# Changing a minibinder against ribosomal RNA methyltransferase D

The target, ribosomal RNA small subunit methyltransferase D from Alphaproteobacteria: MQLRITGGYLKGKKIIHRKNISVRPTSSKVRQSIFNRIINNHILNTPLSESHFRFTDIFSGSGIIGFEALSRNFKTVNIFENSEVLINSIYKNACKLKIQDRMTLFCTDARLPPKAKEISDIIYIDPPYNAEISIPTILAFEKRGWISENTIIFVETSIKEDLIIPGSYNYIDSRNYGITKISTIKKV

The starting binder, 68 residues long: MEELKEIERIIREIKRKGFGFSNPAMEIFIEAVRLYRSAKKGKMSEEQLKKALRLFKELKEELKKQDF

Folding the sequences together gives this model.
């Protein structure tokens, strides 16, 4: 399966994703909408070209979200993906695009993250078919130093799933894209 | 086999510690995982298993160097 980067200096470049039956990449429409919102709505207080923003892609699968971020000039990306096969695929695609030096790959269970070396400015999380995992994972990332009050978190769920936001987080927005919902939250 | 069991222990340790991979650790990881997967698919030569184990040990040492 081929996925195309939807914007930035790598726009139109392809990555090859070996599809697992249970893994579905985020659609191009959703990817485009997320990054348009980040860039055009000034959700970050400084233009990307003037800053060294860090993006973290949790339960990454194909890596396409992280590749979109790097194409749009995020300084670096952290990729969390437990599958060795998918990590290898992400790395091979990154090498073809010559962006591998801007990536850090965590082959681990993101529900139990390591201590962060740096705060993430944007976090994207898309666990397979269970919104129940998203909030505990976010709280684990906060406990381990990945999240500050300036971090913006995008949570991908099914439109049928209820996302219960803890009181320590503000709900900013949600948008539906067919059967997919993207909720935006930020630490209080 | 003992080598395979030790490789799997190293993989679990790497995952438990949550090391971040960058070069050169990522290049070692690719080759080590390729050999490991090949070994799991069939009757494994002792030489191939020992090579895979050496690569996973090298990977672990490289990850420690890149994380401090």
């Amino acid at each position: 399966m081929q996925l195309r980067i939807t914007g930035g200096y790598l726009k139109g470049k392809k990555i090859i994703h070996r599809k697992n039956i249970s893994v579905r990449p985020t659609s191009s429409k959703v990817r485009q909408s997320i990054f348009n919102r980040i860039i055009n709505n000034h959700i970050l207080n400084t233009p990307l070209s003037e800053s060294h923003f860090r993006f973290t892609d949790i339960f990454s699968g194909s890596g396409i979200i992280g590749f979109e971020a790097l194409s749009r000039n995020f300084k670096t990306v952290n990729i969390f993906e437990n599958s060795e096969v998918l990590i290898n695929s992400i790395y091979k695609n990154a090498c073809k695009l010559k962006i591998q030096d801007r990536m850090t790959l965590f082959c681990t269970d993101a529900r139990l993250p390591p201590k962060a070396k740096e705060i993430s400015d944007i976090i994207y999380i898309d666990p397979p078919y269970n919104a129940e995992i998203s909030i505990p994972t976010i709280l684990a990332f906060e406990k381990r130093g990945w999240i500050s009050e300036n971090t913006i978190i995008f949570v991908e769920t099914s439109i049928k799933e209820d996302l219960i936001i803890p009181g320590s987080y503000n709900y900013i927005d949600s948008r539906n894209y067919g059967i997919t919902k993207i909720s935006t939250i930020k630490k209080v | 086999m003992e080598e395979l069991k030790e490789i799997e222990r190293i993989i679990r340790e790497i995952k438990r510690k949550g090391f971040g991979f960058s070069n050169p650790a990522m290049e070692i990881f690719i080759e080590a995982v390729r050999l490991y997967r090949s070994a799991k698919k069939g009757k494994m030569s002792e030489e191939q298993l020992k090579k895979a184990l050496r690569l996973f040990k090298e990977l672990k040492e490289e990850l420690k160097k890149q994380d401090f």

The target site includes a helix carrying Glu84, Ile87, Asn88 and Tyr91, a strand from Met103 to Phe106, and loop residues such as Asn82, Cys107 and Thr108. The binder meets it with two helices and the loop between them.

All structures and binding effects here come from prediction, not from laboratory tests. Each variant is compared with its parent, the best design so far.

## The first helix and the binder's periphery

Do Lys15 to Thr, Ser22 to Met, Glu27 to Arg and Asp67 to Glu together make a weaker binder?

Prediction: Yes, much weaker. Lys15, in the first helix, hydrogen-bonds to the target's Asn82 and Thr108, packs against Cys107 and forms a salt bridge with Glu84. The short threonine only grazes Thr108. Arg27 also loses the glutamate's hydrogen bond to target Tyr91, while Met22 gains packing on Thr104 and Glu67 brushes Lys117. Losing the lysine's network is a plausible cause, though it is not tested alone.

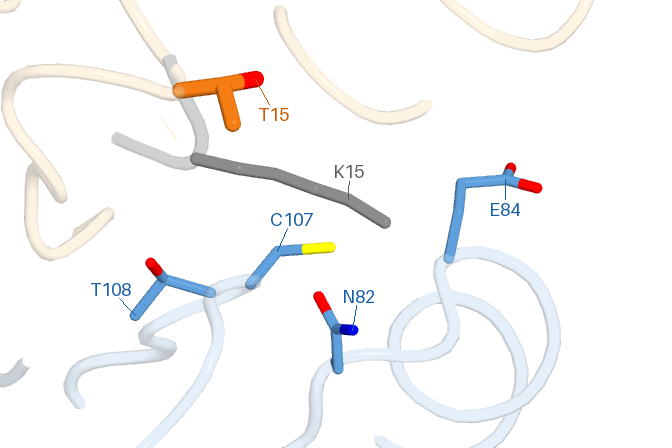
Lys15 to Thr beside target Asn82, Glu84, Cys107 and Thr108, with the old side chain gray, the new one orange and target residues blue. Dashes in these pictures mark polar contacts in a single prediction; the text counts only contacts that most of the models share.

Which label fits Asp67 to Gln: beneficial, detrimental or neutral?

Prediction: Neutral. Neither side chain makes lasting contact with the target from this spot in the third helix. Elsewhere, binder Glu27 loses its hydrogen bond to Tyr91 at no evident cost.

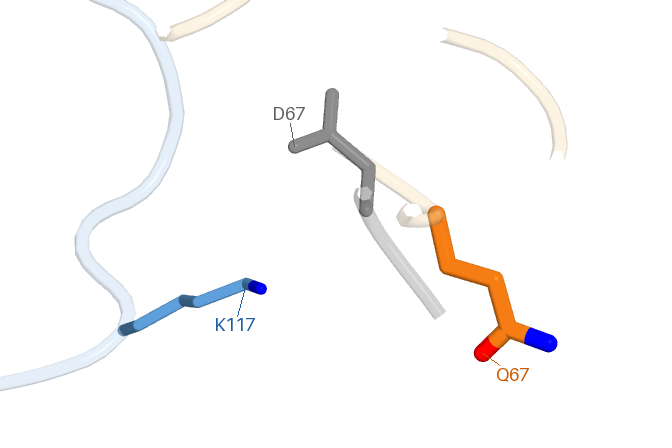
Asp67 to Gln, shown with target Lys117.

How does Ile11 to Thr rate as a change to binding?

Prediction: Harmful, most likely. Both residues only graze target Glu84, so the contacts do not explain the drop. Threonine may support the first helix less well, but that is conjecture.

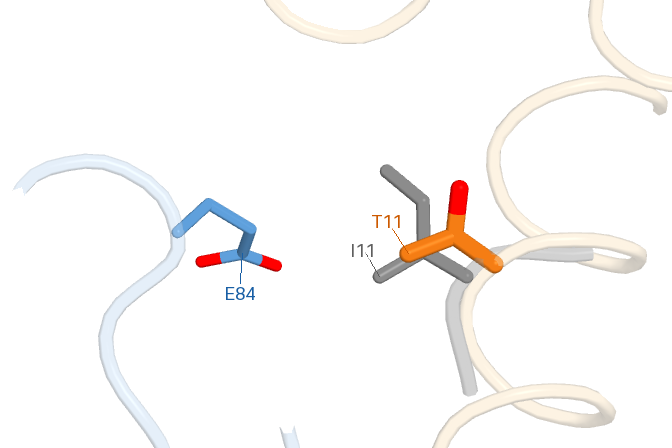
Ile11 to Thr near target Glu84.

## The loop along the target's strand

Could Phe21 to Asn weaken the interaction?

Prediction: Yes, it likely weakens it greatly. Phe21 makes a backbone-to-backbone hydrogen bond with target Leu105 and packs against Leu105 and Cys107. Asparagine does neither, brushing Gln100, Asp101 and Met103 instead. Binder Lys15 also loses its bond to the backbone of Asn82. A well-fitting hydrophobic side chain seems to hold the loop where its backbone can pair with the strand.

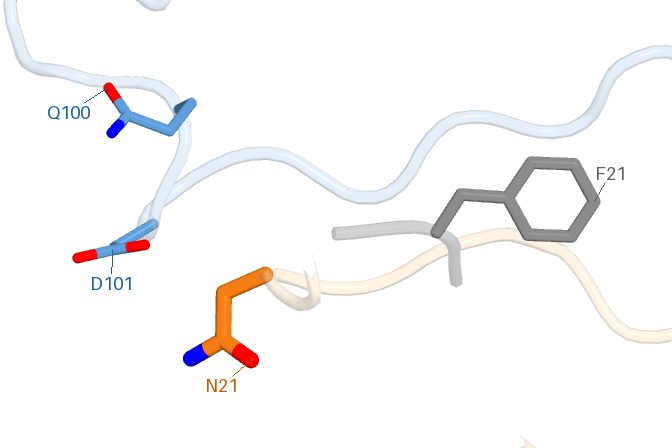
Phe21 to Asn with target Gln100 and Asp101, the old binder laid onto the new pose.

Does Gly20 to Pro make this a weaker binder?

Prediction: Not weaker, just about equivalent. Glycine lightly touches target Thr104, Leu105 and Phe106, whereas proline packs against Phe106. The added contact brings no clear gain, so the starting design remains the parent.

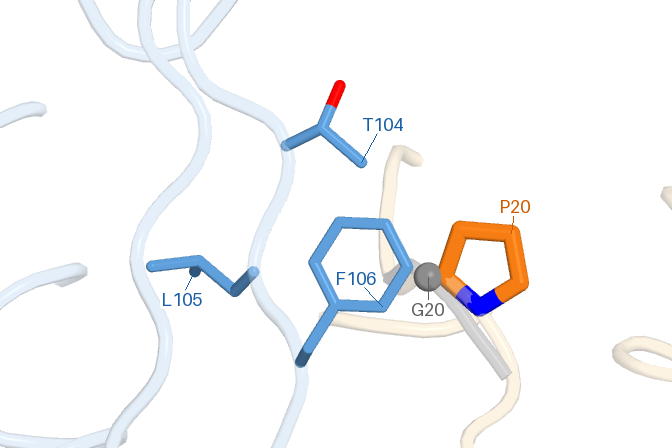
Gly20 to Pro beside target Thr104, Leu105 and Phe106.

## The second helix and its neighbours

Is Met26 to Ala beneficial, detrimental or neutral?

Prediction: Beneficial, and this variant becomes the parent. Met26, early in the second helix, packs against target Tyr91 and Leu105; alanine keeps only Tyr91. Binder Ile30 gains packing on Ile87, while Glu27 loses its bond and packing with Tyr91, and Phe29 comes away from Glu84. Perhaps the smaller side chain lets the helix settle more comfortably, even with some contacts gone.

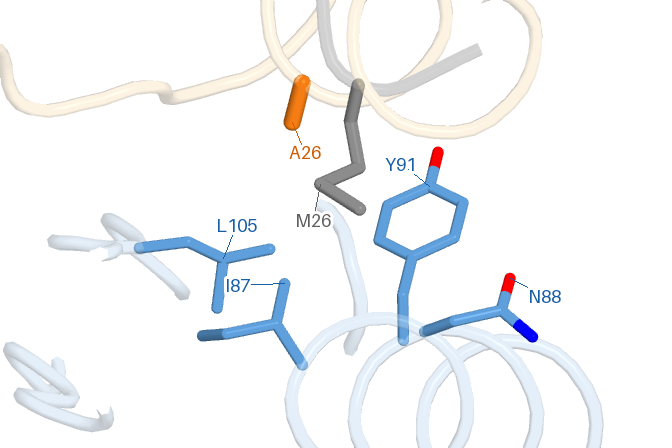
Met26 to Ala with target Ile87, Asn88, Tyr91 and Leu105.

How would you rate Lys15 to Glu, Phe21 to Ile, Ile30 to Val and Arg37 to Lys together?

Prediction: Very harmful, most likely, with no reliable placement on the target. In the parent, Lys15 pairs with target Glu84, so a glutamate there could be repelled. The variant also puts a beta-branched residue at the loop's link to Leu105 and shortens Ile30, which packs against Ile87, Asn88 and Tyr91. The blame cannot be divided among the changes.

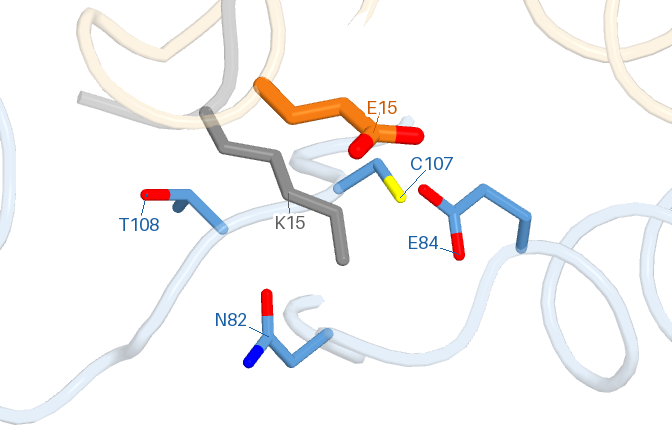
Lys15 to Glu near target Asn82, Glu84, Cys107 and Thr108, the variant laid onto the earlier design's pose.

Could Phe21 to Thr, Ser22 to Gln, Asn23 to Ile and Glu27 to Met weaken the interaction?

Prediction: Yes, probably severely; the binder's position becomes uncertain. The parent's Asn23 hydrogen-bonds to target Tyr91 and Asp101, which isoleucine's side chain cannot do. Threonine also makes position 21 small and polar, recalling the asparagine variant. Either could matter more than the changes at 22 and 27, where the parent's contacts are light.

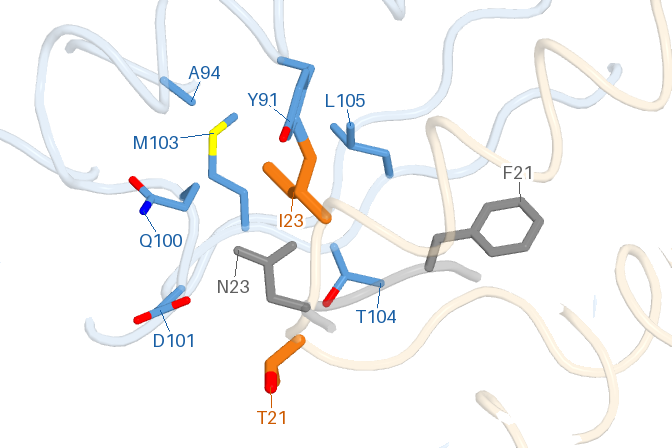
Asn23 to Ile and Phe21 to Thr, with target residues including Tyr91, Asp101 and Leu105.

Is the binder weaker with Phe19 to Val, Phe21 to Tyr, Ser22 to Phe and Ala26 to Phe?

Prediction: Yes, far weaker. Tyr21 loses the backbone bond to target Leu105 and only brushes Thr104. Val19 grazes Leu105, and Phe22 finds no stable contact. Phe26 packs against Ile87, Tyr91 and Leu105, but binder Ile30 loses Ile87. The added bulk may displace the loop, consistent with the earlier gain from shrinking residue 26.

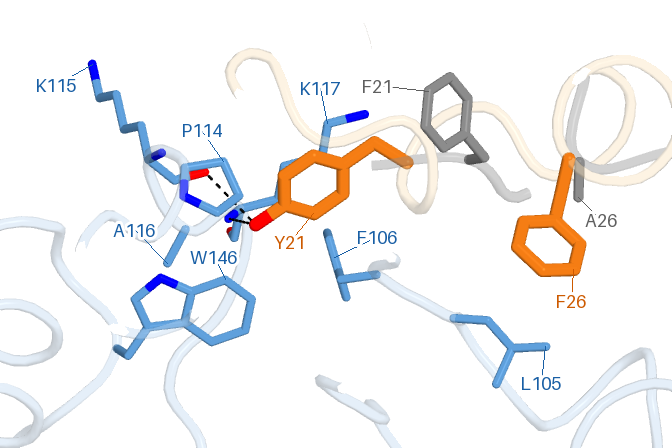
Phe21 to Tyr and Ala26 to Phe, with target residues including Leu105 and Phe106, the old binder laid onto the new pose.

Which label suits Phe21 to Tyr, Ser22 to Gly, Ile30 to Tyr and Arg37 to Lys?

Prediction: Strongly detrimental, and no dependable pose emerges. A tyrosine may be too large where Ile30 sits against target Ile87, Asn88 and Tyr91, and glycine may loosen the loop. This variant also shares Tyr21 with the previous one, so no single cause stands out.

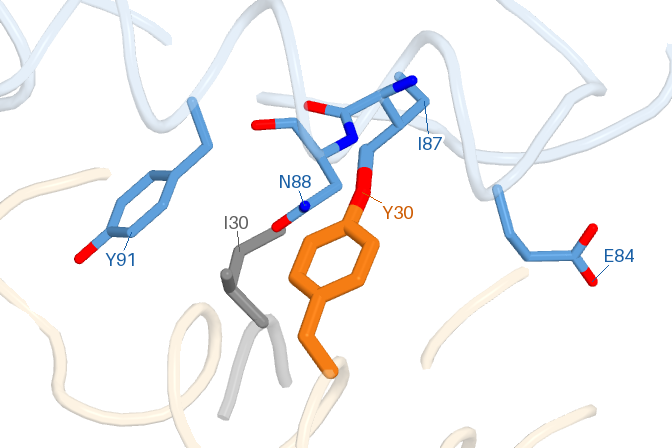
Ile30 to Tyr beside target Glu84, Ile87, Asn88 and Tyr91.

## Polar and hydrophobic contacts across the site

How do Lys15 to Met, Phe19 to Met, Asn23 to Leu and Gln66 to Leu rate together?

Prediction: Very harmful, most likely. Met15 keeps only the backbone bond to target Thr108. Leu23 packs against Tyr91, Ala94, Gln100 and Leu105, but gives up the asparagine's hydrogen bonds. Positions 19 and 66 have little contact before or after. The new hydrophobic packing apparently cannot make up for the lost polar links.

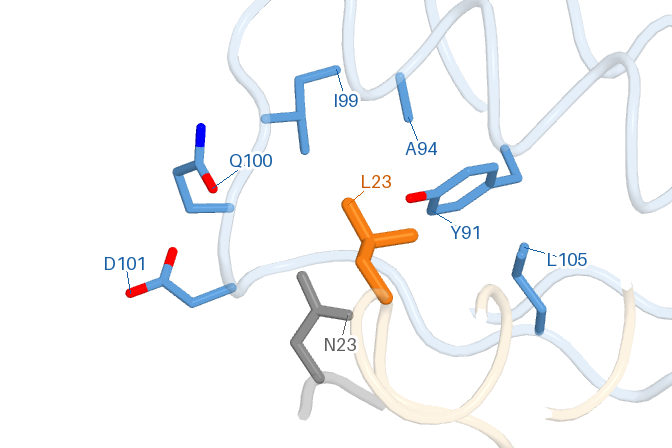
Asn23 to Leu with target residues including Tyr91, Ala94, Gln100, Asp101 and Leu105.

Could Phe21 to Leu, Ser22 to Lys, Ile30 to Leu and Arg37 to Asn weaken binding?

Prediction: Unlikely; it should stay similar, and the parent is retained. Leu21 preserves the backbone bond to target Leu105 and packs against that residue. Leu30 meets the same residues as isoleucine, Lys22 packs against Thr104, and Asn37 gives up only a faint contact with Val85. Leucine appears to fit at both 21 and 30.

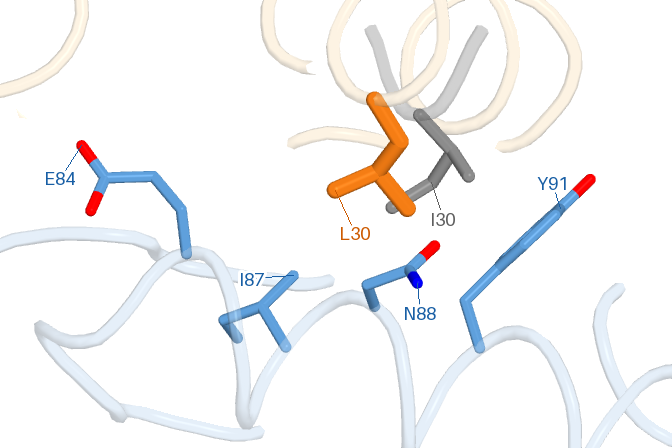
Ile30 to Leu beside target Glu84, Ile87, Asn88 and Tyr91.

Do Lys15 to Glu, Lys17 to Leu, Ala26 to Pro and Ile30 to Met give a weaker binder?

Prediction: Yes, much weaker, with no trustworthy pose. Glutamate again replaces the lysine facing target Glu84, and proline could distort the second helix beside Tyr91. The parent's Lys17 only grazes Pro114, making it a less likely culprit, while the effect of Met30 cannot be separated out.

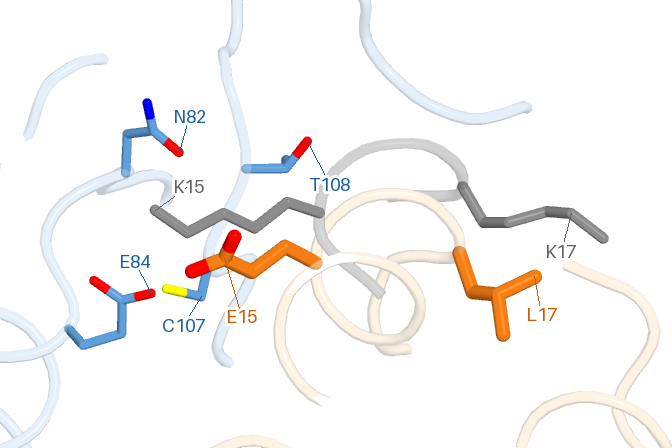
Lys15 to Glu and Lys17 to Leu, with target Asn82, Glu84, Cys107 and Thr108, the variant laid onto the earlier design's pose.

Are Ile11 to Arg, Lys17 to Ala, Phe19 to Leu and Phe21 to Leu together beneficial, detrimental or neutral?

Prediction: Beneficial, and all four pass into the new parent. Arg11 forms a salt bridge with target Glu84, taking over from Lys15, which keeps its hydrogen bonds to Asn82 and Thr108. Leu21 holds the backbone bond and packs against Leu105, while Ala17 and Leu19 touch the target only lightly. Binder Glu27 and Phe29 gain packing on Tyr91 and Ile87, respectively. Sharing the polar work between two basic residues may help, but no change earns the credit alone.

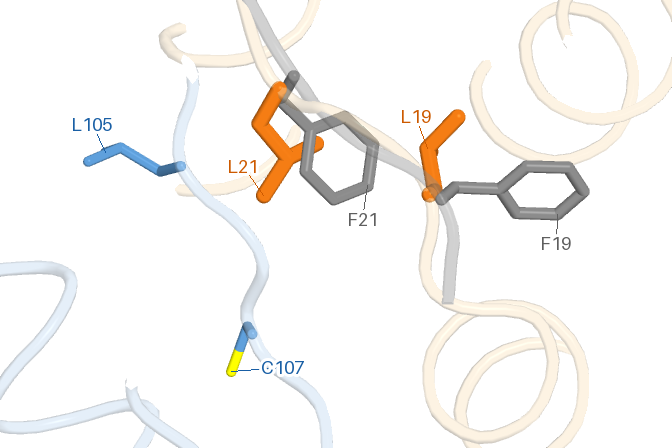
Phe21 to Leu and Phe19 to Leu beside target Leu105 and Cys107.

How does Gly20 to Pro rate in this parent?

Prediction: Harmful, most likely, so glycine stays. Proline again packs against target Phe106, and binder Ser22 gains packing on Thr104, so the contacts do not explain the loss. Since the same change is neutral in the starting design, its effect seems to depend on the surrounding residues.

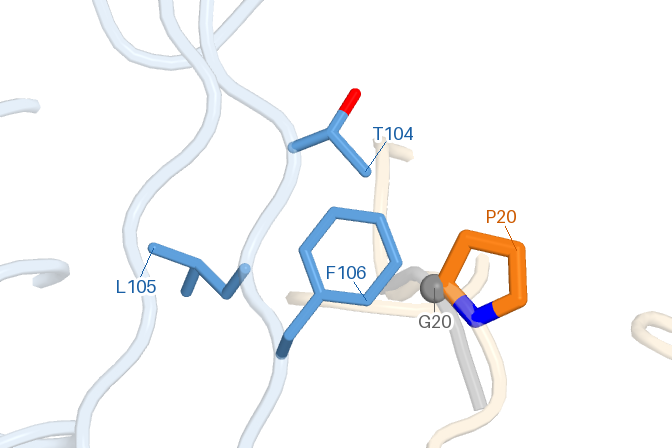
Gly20 to Pro in the Leu21 parent, beside target Thr104, Leu105 and Phe106.

## What the target wants

The best design carries Ile11 to Arg, Lys17 to Ala, Phe19 to Leu, Phe21 to Leu and Met26 to Ala. It is predicted to bind far better than the start, with a confidently modelled interface.

Its sequence: MEELKEIERIRREIKRAGLGLSNPAAEIFIEAVRLYRSAKKGKMSEEQLKKALRLFKELKEELKKQDF

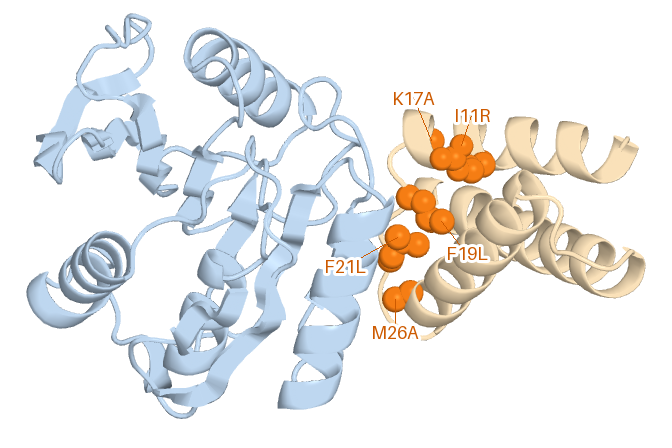
The whole final complex, with the target pale blue, the binder pale orange and side chains that differ from the start as orange spheres.

The predictions favor basic residues on the binder's first helix: Lys15 for the target's Asn82, and Arg11 for Glu84. In the loop, they favor leucine or phenylalanine at 21, with its backbone paired to target Leu105, and Asn23 bonded to Tyr91 and Asp101. On the second helix, they favor a small Ala26 against Tyr91, Phe29 against Ile87 and Cys107, and isoleucine or leucine at 30 against Ile87, Asn88 and Tyr91. Binder positions 37 and 67 appear tolerant.

They disfavor Asn21, Thr11 and, in the best design, Pro20. Every variant that replaces Lys15 or Asn23, or puts tyrosine, threonine or isoleucine at 21, also fares far worse, though always alongside other changes. Extra packing alone is not predicted to help, least of all when those polar links or the backbone pairing with the strand are lost.